# A minibinder against 3-dehydroquinate dehydratase

The target is 3-dehydroquinate dehydratase from a Myxococcales bacterium.

Target sequence: MKIAVLNGPNLNLLGQREPELYGTTTLVDIEQQMQTLAEALRVELTFGQYNGEGELVTALQAADRVDGVILNAAAYTHTSIALRDAVLAIRPPVWGVHLTDPSTREDFRRIDYLADVVFNQTVGRGPEGYLVALQSLIQTLRTEG

Starting binder: GEEEIKELAKELADNGNKVILFSEEEKDDEYFFILVKTEKGNVLYMVYKYDKKTGKAELVGVTAADELSEIAEKFLEAQ

Modelled complex:
């Protein structure tokens, strides 16, 4: 089983900026934790972080050959029809991740172009949300065949 | 279901991890804990809430770090 973990813009700064909002956990810390879970379950992970919308679109297209996708699209969640169309174009289930609950933030973050096209999503759980999403996706893939 | 949690714990053990599965009742709910020590020595745990009324198990936590209690870590090391 192979799962692609794709992260959108600015997530490379996690743990360095806005610790009151996002805490001190880095993206590398999250990747190491996810790798621990995946190794325990004999799952292969790939990781990518992209600040460019086009780069993230291309990464989603390349993920058509994997078994599942974990996507934190970050700001592009609220702006990108291009990402929405990419999610619709690939065959693997895409599990969305949001570190915070967008409904508690700026009004312009309430628009979500991905919510109705992703297979499922995990919202407002901070870094643990990646682990919950990964475990849930693995079990879904193993029970649904 | 409860059977799926037991199957997961068995799979983790069959993969070469040290695994402890236990449950704890709290009023009308039952919580299942899967504590794992990997071959590399990393620690993780999963928490499932079992709703006795519906028979459904919900994943309520996954941690892969030092967030485990010292007691849980000692139990895993005693295996």
């Amino acid at each position: 089983m192979k799962i692609a973990v794709l992260n959108g813009p600015n997530l490379n700064l996690l743990g360095q900026r806005e610790p009151e909002l996002y805490g001190t956990t880095t993206l590398v810390d999250i990747e190491q934790q996810m790798q621990t879970l995946a190794e325990a379950l004999r799952v292969e992970l790939t990781f990518g972080q992209y600040n460019g919308e086009g780069e993230l679109v291309t990464a989603l297209q390349a993920a058509d050959r994997v078994d599942g996708v974990i996507l934190n699209a970050a700001a592009y969640t609220h702006t990108s029809i291009a990402l929405r169309d990419a999610v619709l174009a690939i065959r693997p289930p895409v599990w969305g991740v949001h570190l915070t609950d967008p409904s508690t933030r700026e009004d312009f973050r309430r628009i979500d172009y991905l919510a109705d096209v992703v297979f499922n999503q995990t919202v407002g759980r901070g870094p643990e949300g990646y682990l919950v999403a990964l475990q849930s996706l693995i079990q879904t893939l193993r029970t649904e065949g | 279901g409860e059977e799926e949690i037991k199957e997961l714990a068995k799979e983790l053990a069959d993969n070469g991890n040290k695994v402890i599965l236990f449950s704890e009742e709290e009023k009308d709910d039952e919580y299942f804990f899967i504590l794992v020590k990997t071959e590399k020595g990393n620690v993780l745990y999963m928490v499932y809430k079992y709703d006795k009324k519906t028979g459904k198990a919900e994943l309520v936590g996954v941690t892969a770090a030092d967030e485990l209690s010292e007691i849980a870590e000692k139990f895993l090391e005693a295996q």

All structures here are computer models, and every effect on binding is predicted from them rather than measured.

## The sheet against the target's helices

The first variant changes binder Glu11 to Ser, Met46 to Asp and Ala65 to Met. Glu11, on helix 1, forms a salt bridge with target Arg142; Met46, on strand 3, lies against target Gln135; Ala65 has no steady partner. Binding is predicted to be far weaker. The binder cannot be placed reliably, though losing a salt bridge and burying a carboxylate are plausible costs.

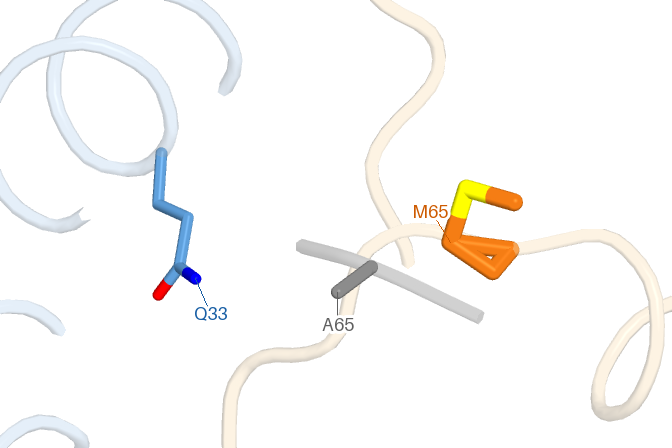
Ala65 to Met near target Gln33, overlaid on the earlier pose, with the old side chain gray, the new orange and the target blue. Here and below, any dashes link polar atoms that lie close in one sampled model; a bond that most other predictions lack is treated as absent in the text.

On strand 3, Leu44 to Tyr and Met46 to Thr replace residues touching target Thr36, Leu37 and Gln135. Predicted binding is about the same, and neither edit is kept. Tyr44 meets target Leu37 and Ala40, and Thr46 still reaches Gln135. Binder Tyr48 loses a hydrogen bond while Val62 gains one, so the changes may cancel.

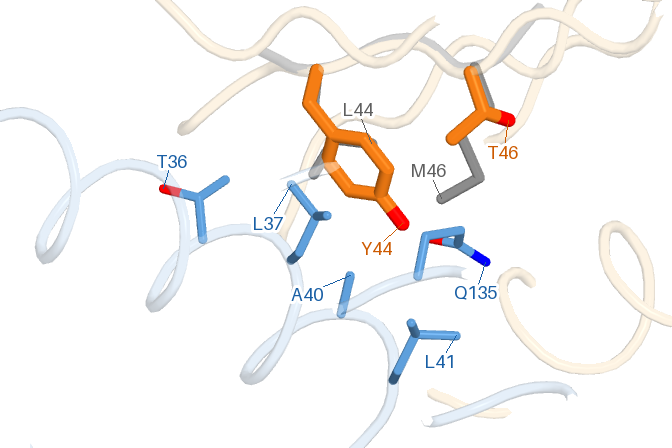
Leu44 to Tyr and Met46 to Thr, with target Leu37, Ala40 and Gln135.

Strand 4 takes Leu59 to Val, Val62 to Ile and Ala64 to Arg. On the target, Leu59 covers Val132 and Gln135, Val62 covers Leu131 and Val132, and Ala64 covers Gln33 and Thr36. This variant is expected to be a weaker binder. Despite new backbone hydrogen bonds, Val59 loses target Gln135 and Ile62 shifts off Val132, suggesting a poorer fit.

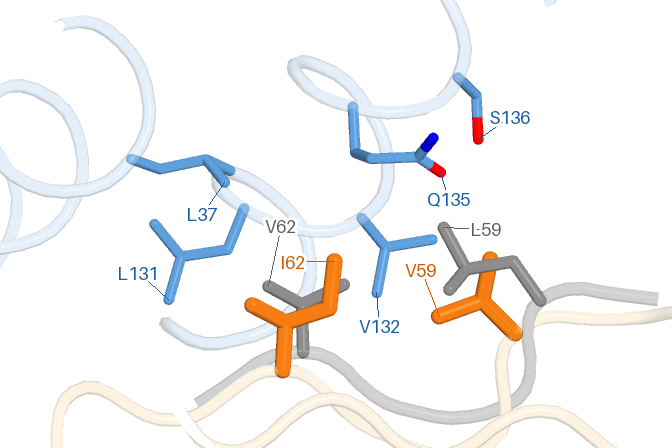
Val62 to Ile and Leu59 to Val, with target Leu131, Val132 and Gln135.

Leu44 to Val and Leu59 to Phe alter the leucine on target Thr36 and Leu37 and the one on Val132 and Gln135. The variant is predicted to bind much more weakly. Phe59 keeps its partners, but Val44 falls short of target Leu37 and binder Val62 loses target Val132. The hydrophobic center probably loosens.

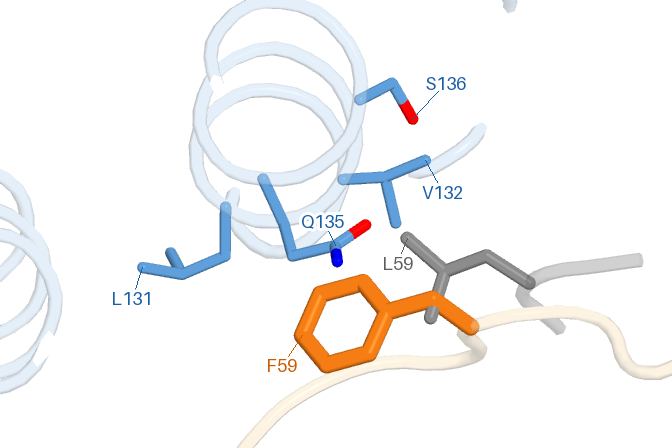
Leu59 to Phe beside target Val132 and Gln135.

## Helix 1 and the neighboring strands

Next come Leu8 to Asn, Asn15 to Tyr and Met46 to Arg. Leu8 grazes target Leu41, Asn15 hydrogen-bonds to target Ala40 and Arg42, and Met46 rests on target Gln135. Far weaker binding is predicted. No dependable pose emerges; polar groups replacing two hydrophobic side chains could be responsible, as could the bulky tyrosine.

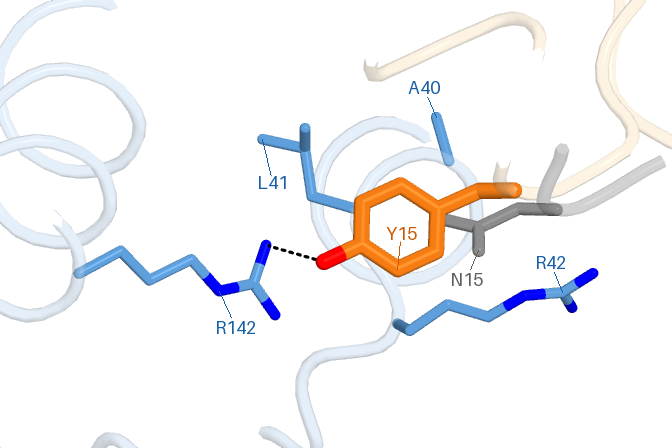
Asn15 to Tyr near target Ala40, Leu41 and Arg42.

Gly61 to Ser and Thr63 to Lys change two strand 4 residues that only brush the target around Glu128. The pair is predicted to bind more tightly and becomes the working design. Ser61 hydrogen-bonds to that glutamate, Lys63 lies against it, and the backbone of binder Val62 bonds to it too. Surrounding an underused acidic residue with donors likely explains the gain.

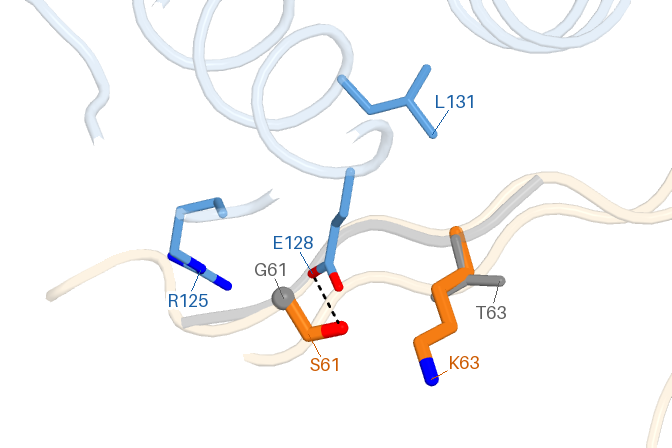
Gly61 to Ser and Thr63 to Lys around target Glu128.

Leu12 to Ile changes the helix 1 contact with target Ala40 and Leu41, and Leu44 to His the strand 3 contact with Thr36 and Leu37. A much weaker binder is expected. The pose is too uncertain to read, but histidine may be too polar here, and β-branched isoleucine suits a helix less well.

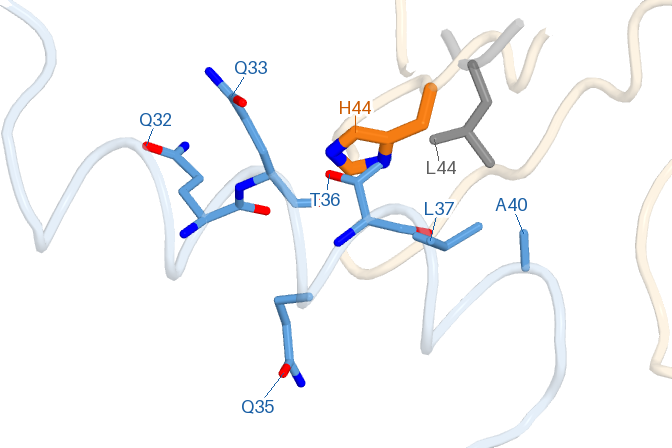
Leu44 to His, overlaid on the earlier pose, near target Thr36 and Leu37.

Lys40 to Glu reverses a loop charge paired with target Glu39, while Ala64 to Val enlarges a residue on target Gln33 and Thr36. Predicted binding hardly moves, and the working design stays. The salt bridge disappears and Val64 keeps both partners, so extra packing may offset the loss.

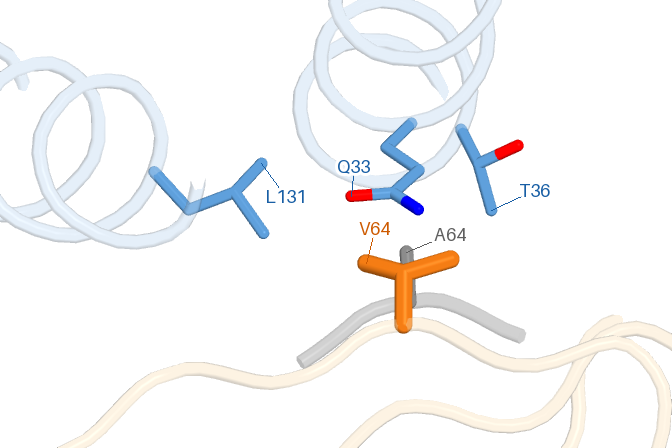
Ala64 to Val with target Gln33, Thr36 and Leu131.

Glu4 to Lys, Ser61 to Thr and Val62 to Phe follow. Glu4 skims target Thr143, Ser61 bonds to target Glu128, and Val62 sits on target Leu131, Val132 and Gln135. This combination is predicted to bind far more weakly. Thr61 loses the hydrogen bond, Phe62 turns toward target Gln33 and Leu37, and binder Met46 and Leu59 both leave target Gln135. The ring may be pushing the sheet out of place.

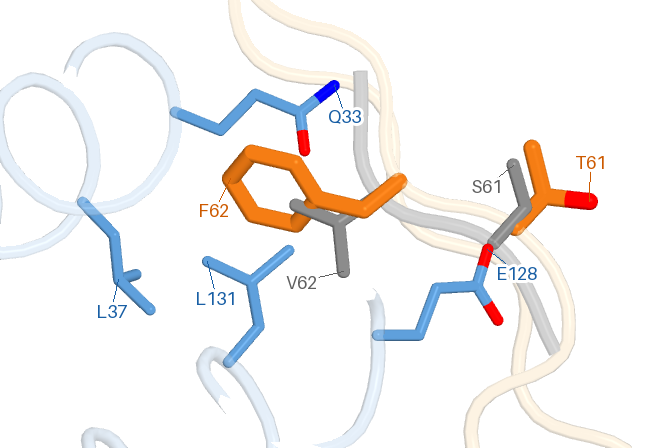
Val62 to Phe and Ser61 to Thr near target Leu37 and Glu128, with the old binder overlaid on the new pose.

## Along strands 3 and 4

Of the residues changed by Asn42 to Lys, Val43 to Tyr and Ser69 to Asn, only Asn42, on strand 3, steadily touches the target, at Thr36. The variant is expected to be a stronger binder, and all three edits carry forward. Lys42 keeps that contact, Tyr43 grazes the same threonine, and Asn69 makes none. Binder Lys63 now forms a salt bridge with target Glu128, which may help, though the local contacts explain little.

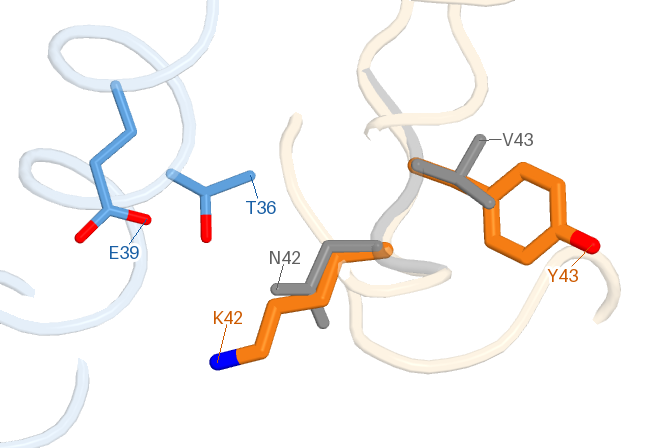
Asn42 to Lys and Val43 to Tyr near target Thr36 and Glu39.

Glu7 to Asp, away from the interface, accompanies Met46 to Ile and Leu59 to Thr, both at contacts with target Gln135. Weaker binding is predicted. Thr59 keeps its partners and adds a hydrogen bond to target Ser136, but Ile46 scarcely reaches the surface. The new bond apparently cannot replace the packing of longer hydrophobic side chains.

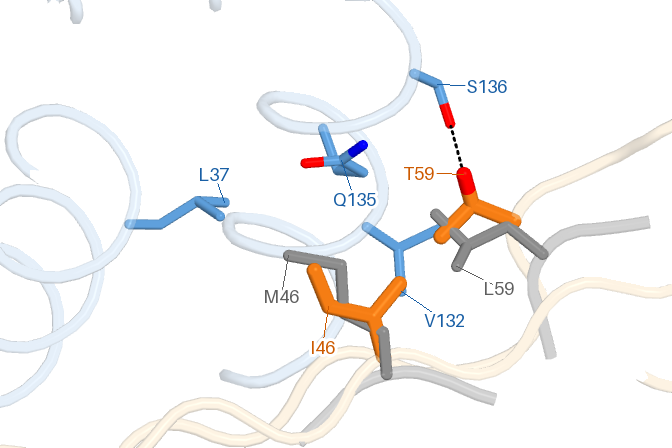
Leu59 to Thr and Met46 to Ile, with target Val132, Gln135 and Ser136.

Lys6 to Pro and Glu30 to Ile, at positions without target partners, come with Leu44 to Ile, over target Thr36 and Leu37, and Ala64 to Val, over Gln33 and Thr36. Predicted to bind more tightly, this becomes the working design. Ile44 keeps its contacts and Val64 additionally reaches target Leu131. β-branched residues suit strands and may fit more snugly, but Val64 brought no net gain alongside Glu40, so no single edit earns the credit.

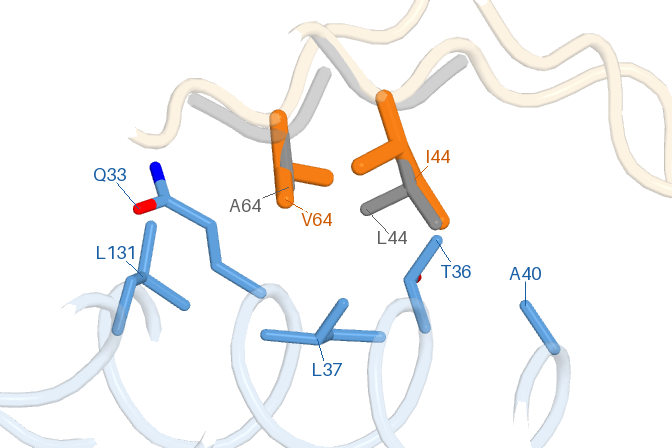
Ala64 to Val and Leu44 to Ile, with target Thr36, Leu37 and Leu131.

## The polar rim

Asn15 to Leu and Tyr48 to Gln replace side chains hydrogen-bonded to the target's Ala40 backbone and Gln135, while Val60 to Tyr alters a residue whose backbone binds target Arg125. The result is expected to be a weaker binder. Tyr60 preserves the backbone bond, but both side-chain bonds vanish, which is the likely cost.

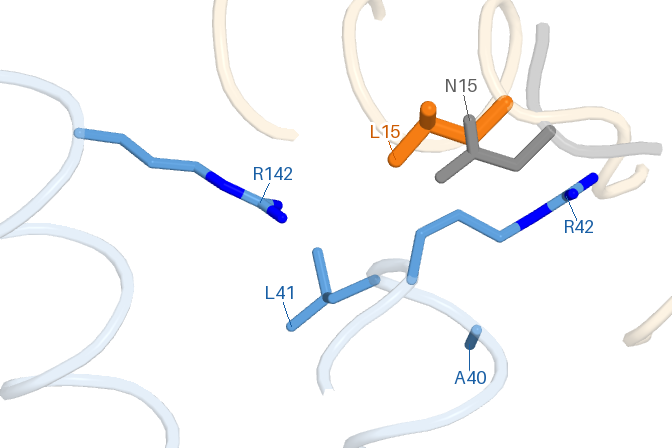
Asn15 to Leu beside target Ala40, Leu41 and Arg42.

Another variant combines Asn17 to Gln, Thr38 to Ile, Lys40 to Asn and Ile44 to Leu. On the target, Asn17 bonds to the Ala40 backbone, Thr38 brushes Thr36 and Ala40, Lys40 pairs with Glu39, and Ile44 covers Thr36 and Leu37. Predicted binding is far weaker. The hydrogen bond and salt bridge both go, Leu44 leaves target Thr36, and binder Val64 loses target Leu131. These losses probably add up.

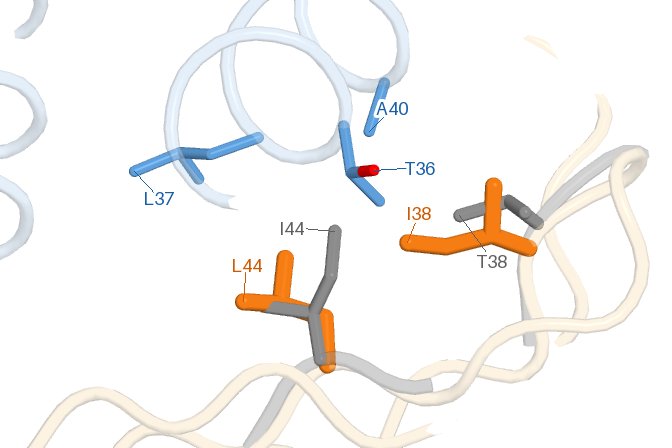
Ile44 to Leu and Thr38 to Ile, with target Thr36, Leu37 and Ala40.

Asn17 to Gln recurs with Lys42 to Leu, at target Thr36, and Leu59 to Arg, at target Val132 and Gln135. This too is predicted to bind much more weakly. Arg59 hydrogen-bonds to target Gln135, Ser136 and Gln139, yet binder Met46 loses its contact and Lys63 its salt bridge. Gln17 again misses the target's Ala40 backbone, suggesting that it is one methylene too long.

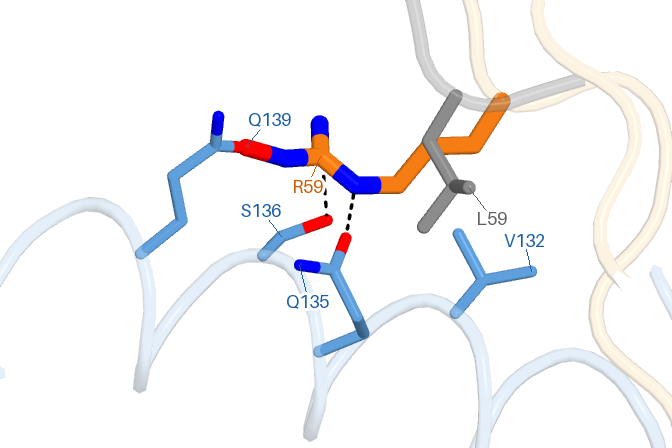
Leu59 to Arg among target Val132, Gln135, Ser136 and Gln139.

Glu11 to Ile and Asn15 to Ala change the helix's polar links to target Arg142 and Ala40, while Lys42 to Phe and Val64 to Ala change two contacts with target Thr36. A weaker binder is expected. Both polar links are lost, Phe42 finds no new partner, and Ala64 cannot reach target Leu131. Any of the losses could contribute.

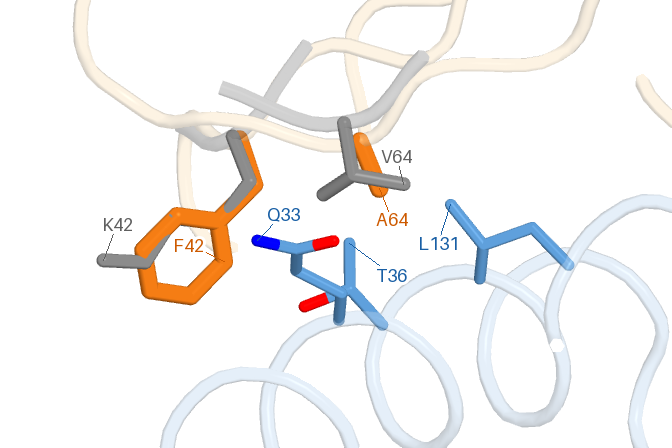
Val64 to Ala and Lys42 to Phe, with target Gln33, Thr36 and Leu131.

Glu11 to Ile, at the bridge to target Arg142, now joins Met46 to Ala and Leu59 to Lys, both over target Gln135. The variant is predicted to bind more weakly. Lys59 hydrogen-bonds to target Ser136 and Gln139, but the salt bridge is gone and Ala46 makes no steady contact. Added polar bonds again seem insufficient compensation.

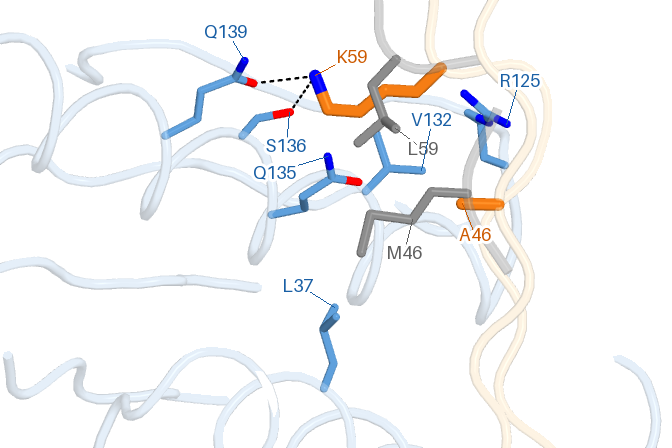
Leu59 to Lys and Met46 to Ala, with target Gln135, Ser136 and Gln139.

## The whole interface

The best design carries Lys6 to Pro, Glu30 to Ile, Asn42 to Lys, Val43 to Tyr, Leu44 to Ile, Gly61 to Ser, Thr63 to Lys, Ala64 to Val and Ser69 to Asn. Its interface is modelled with confidence, and it is predicted to bind far more tightly than the start.

Final binder: GEEEIPELAKELADNGNKVILFSEEEKDDIYFFILVKTEKGKYIYMVYKYDKKTGKAELVSVKVADELNEIAEKFLEAQ

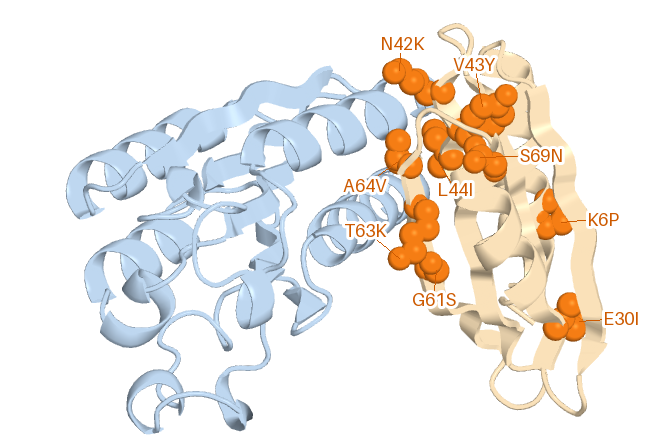
The final complex, with the target pale blue, the binder pale orange and the changed side chains as orange spheres.

The predictions favor medium-sized hydrophobic side chains at binder Leu12, Ile44, Met46, Leu59, Val62 and Val64, covering the target's helices around Leu37, Leu41, Leu131, Val132 and Gln135. Around that center they favor well-matched polar partners: Asn15 and Asn17 for the target's Ala40 backbone, Tyr48 for its Gln135, Glu11 for its Arg142, and Ser61 with Lys63 near its Glu128. The bridge from binder Lys40 to target Glu39 looks more negotiable.

They disfavor variants with phenylalanine at binder position 59 or 62, a charge at 46 or 59, or glutamine at 17, although each came with other edits. Extra hydrogen bonds from position 59 never make up for the accompanying losses, so the models favor adding polar contacts only where the existing packing survives.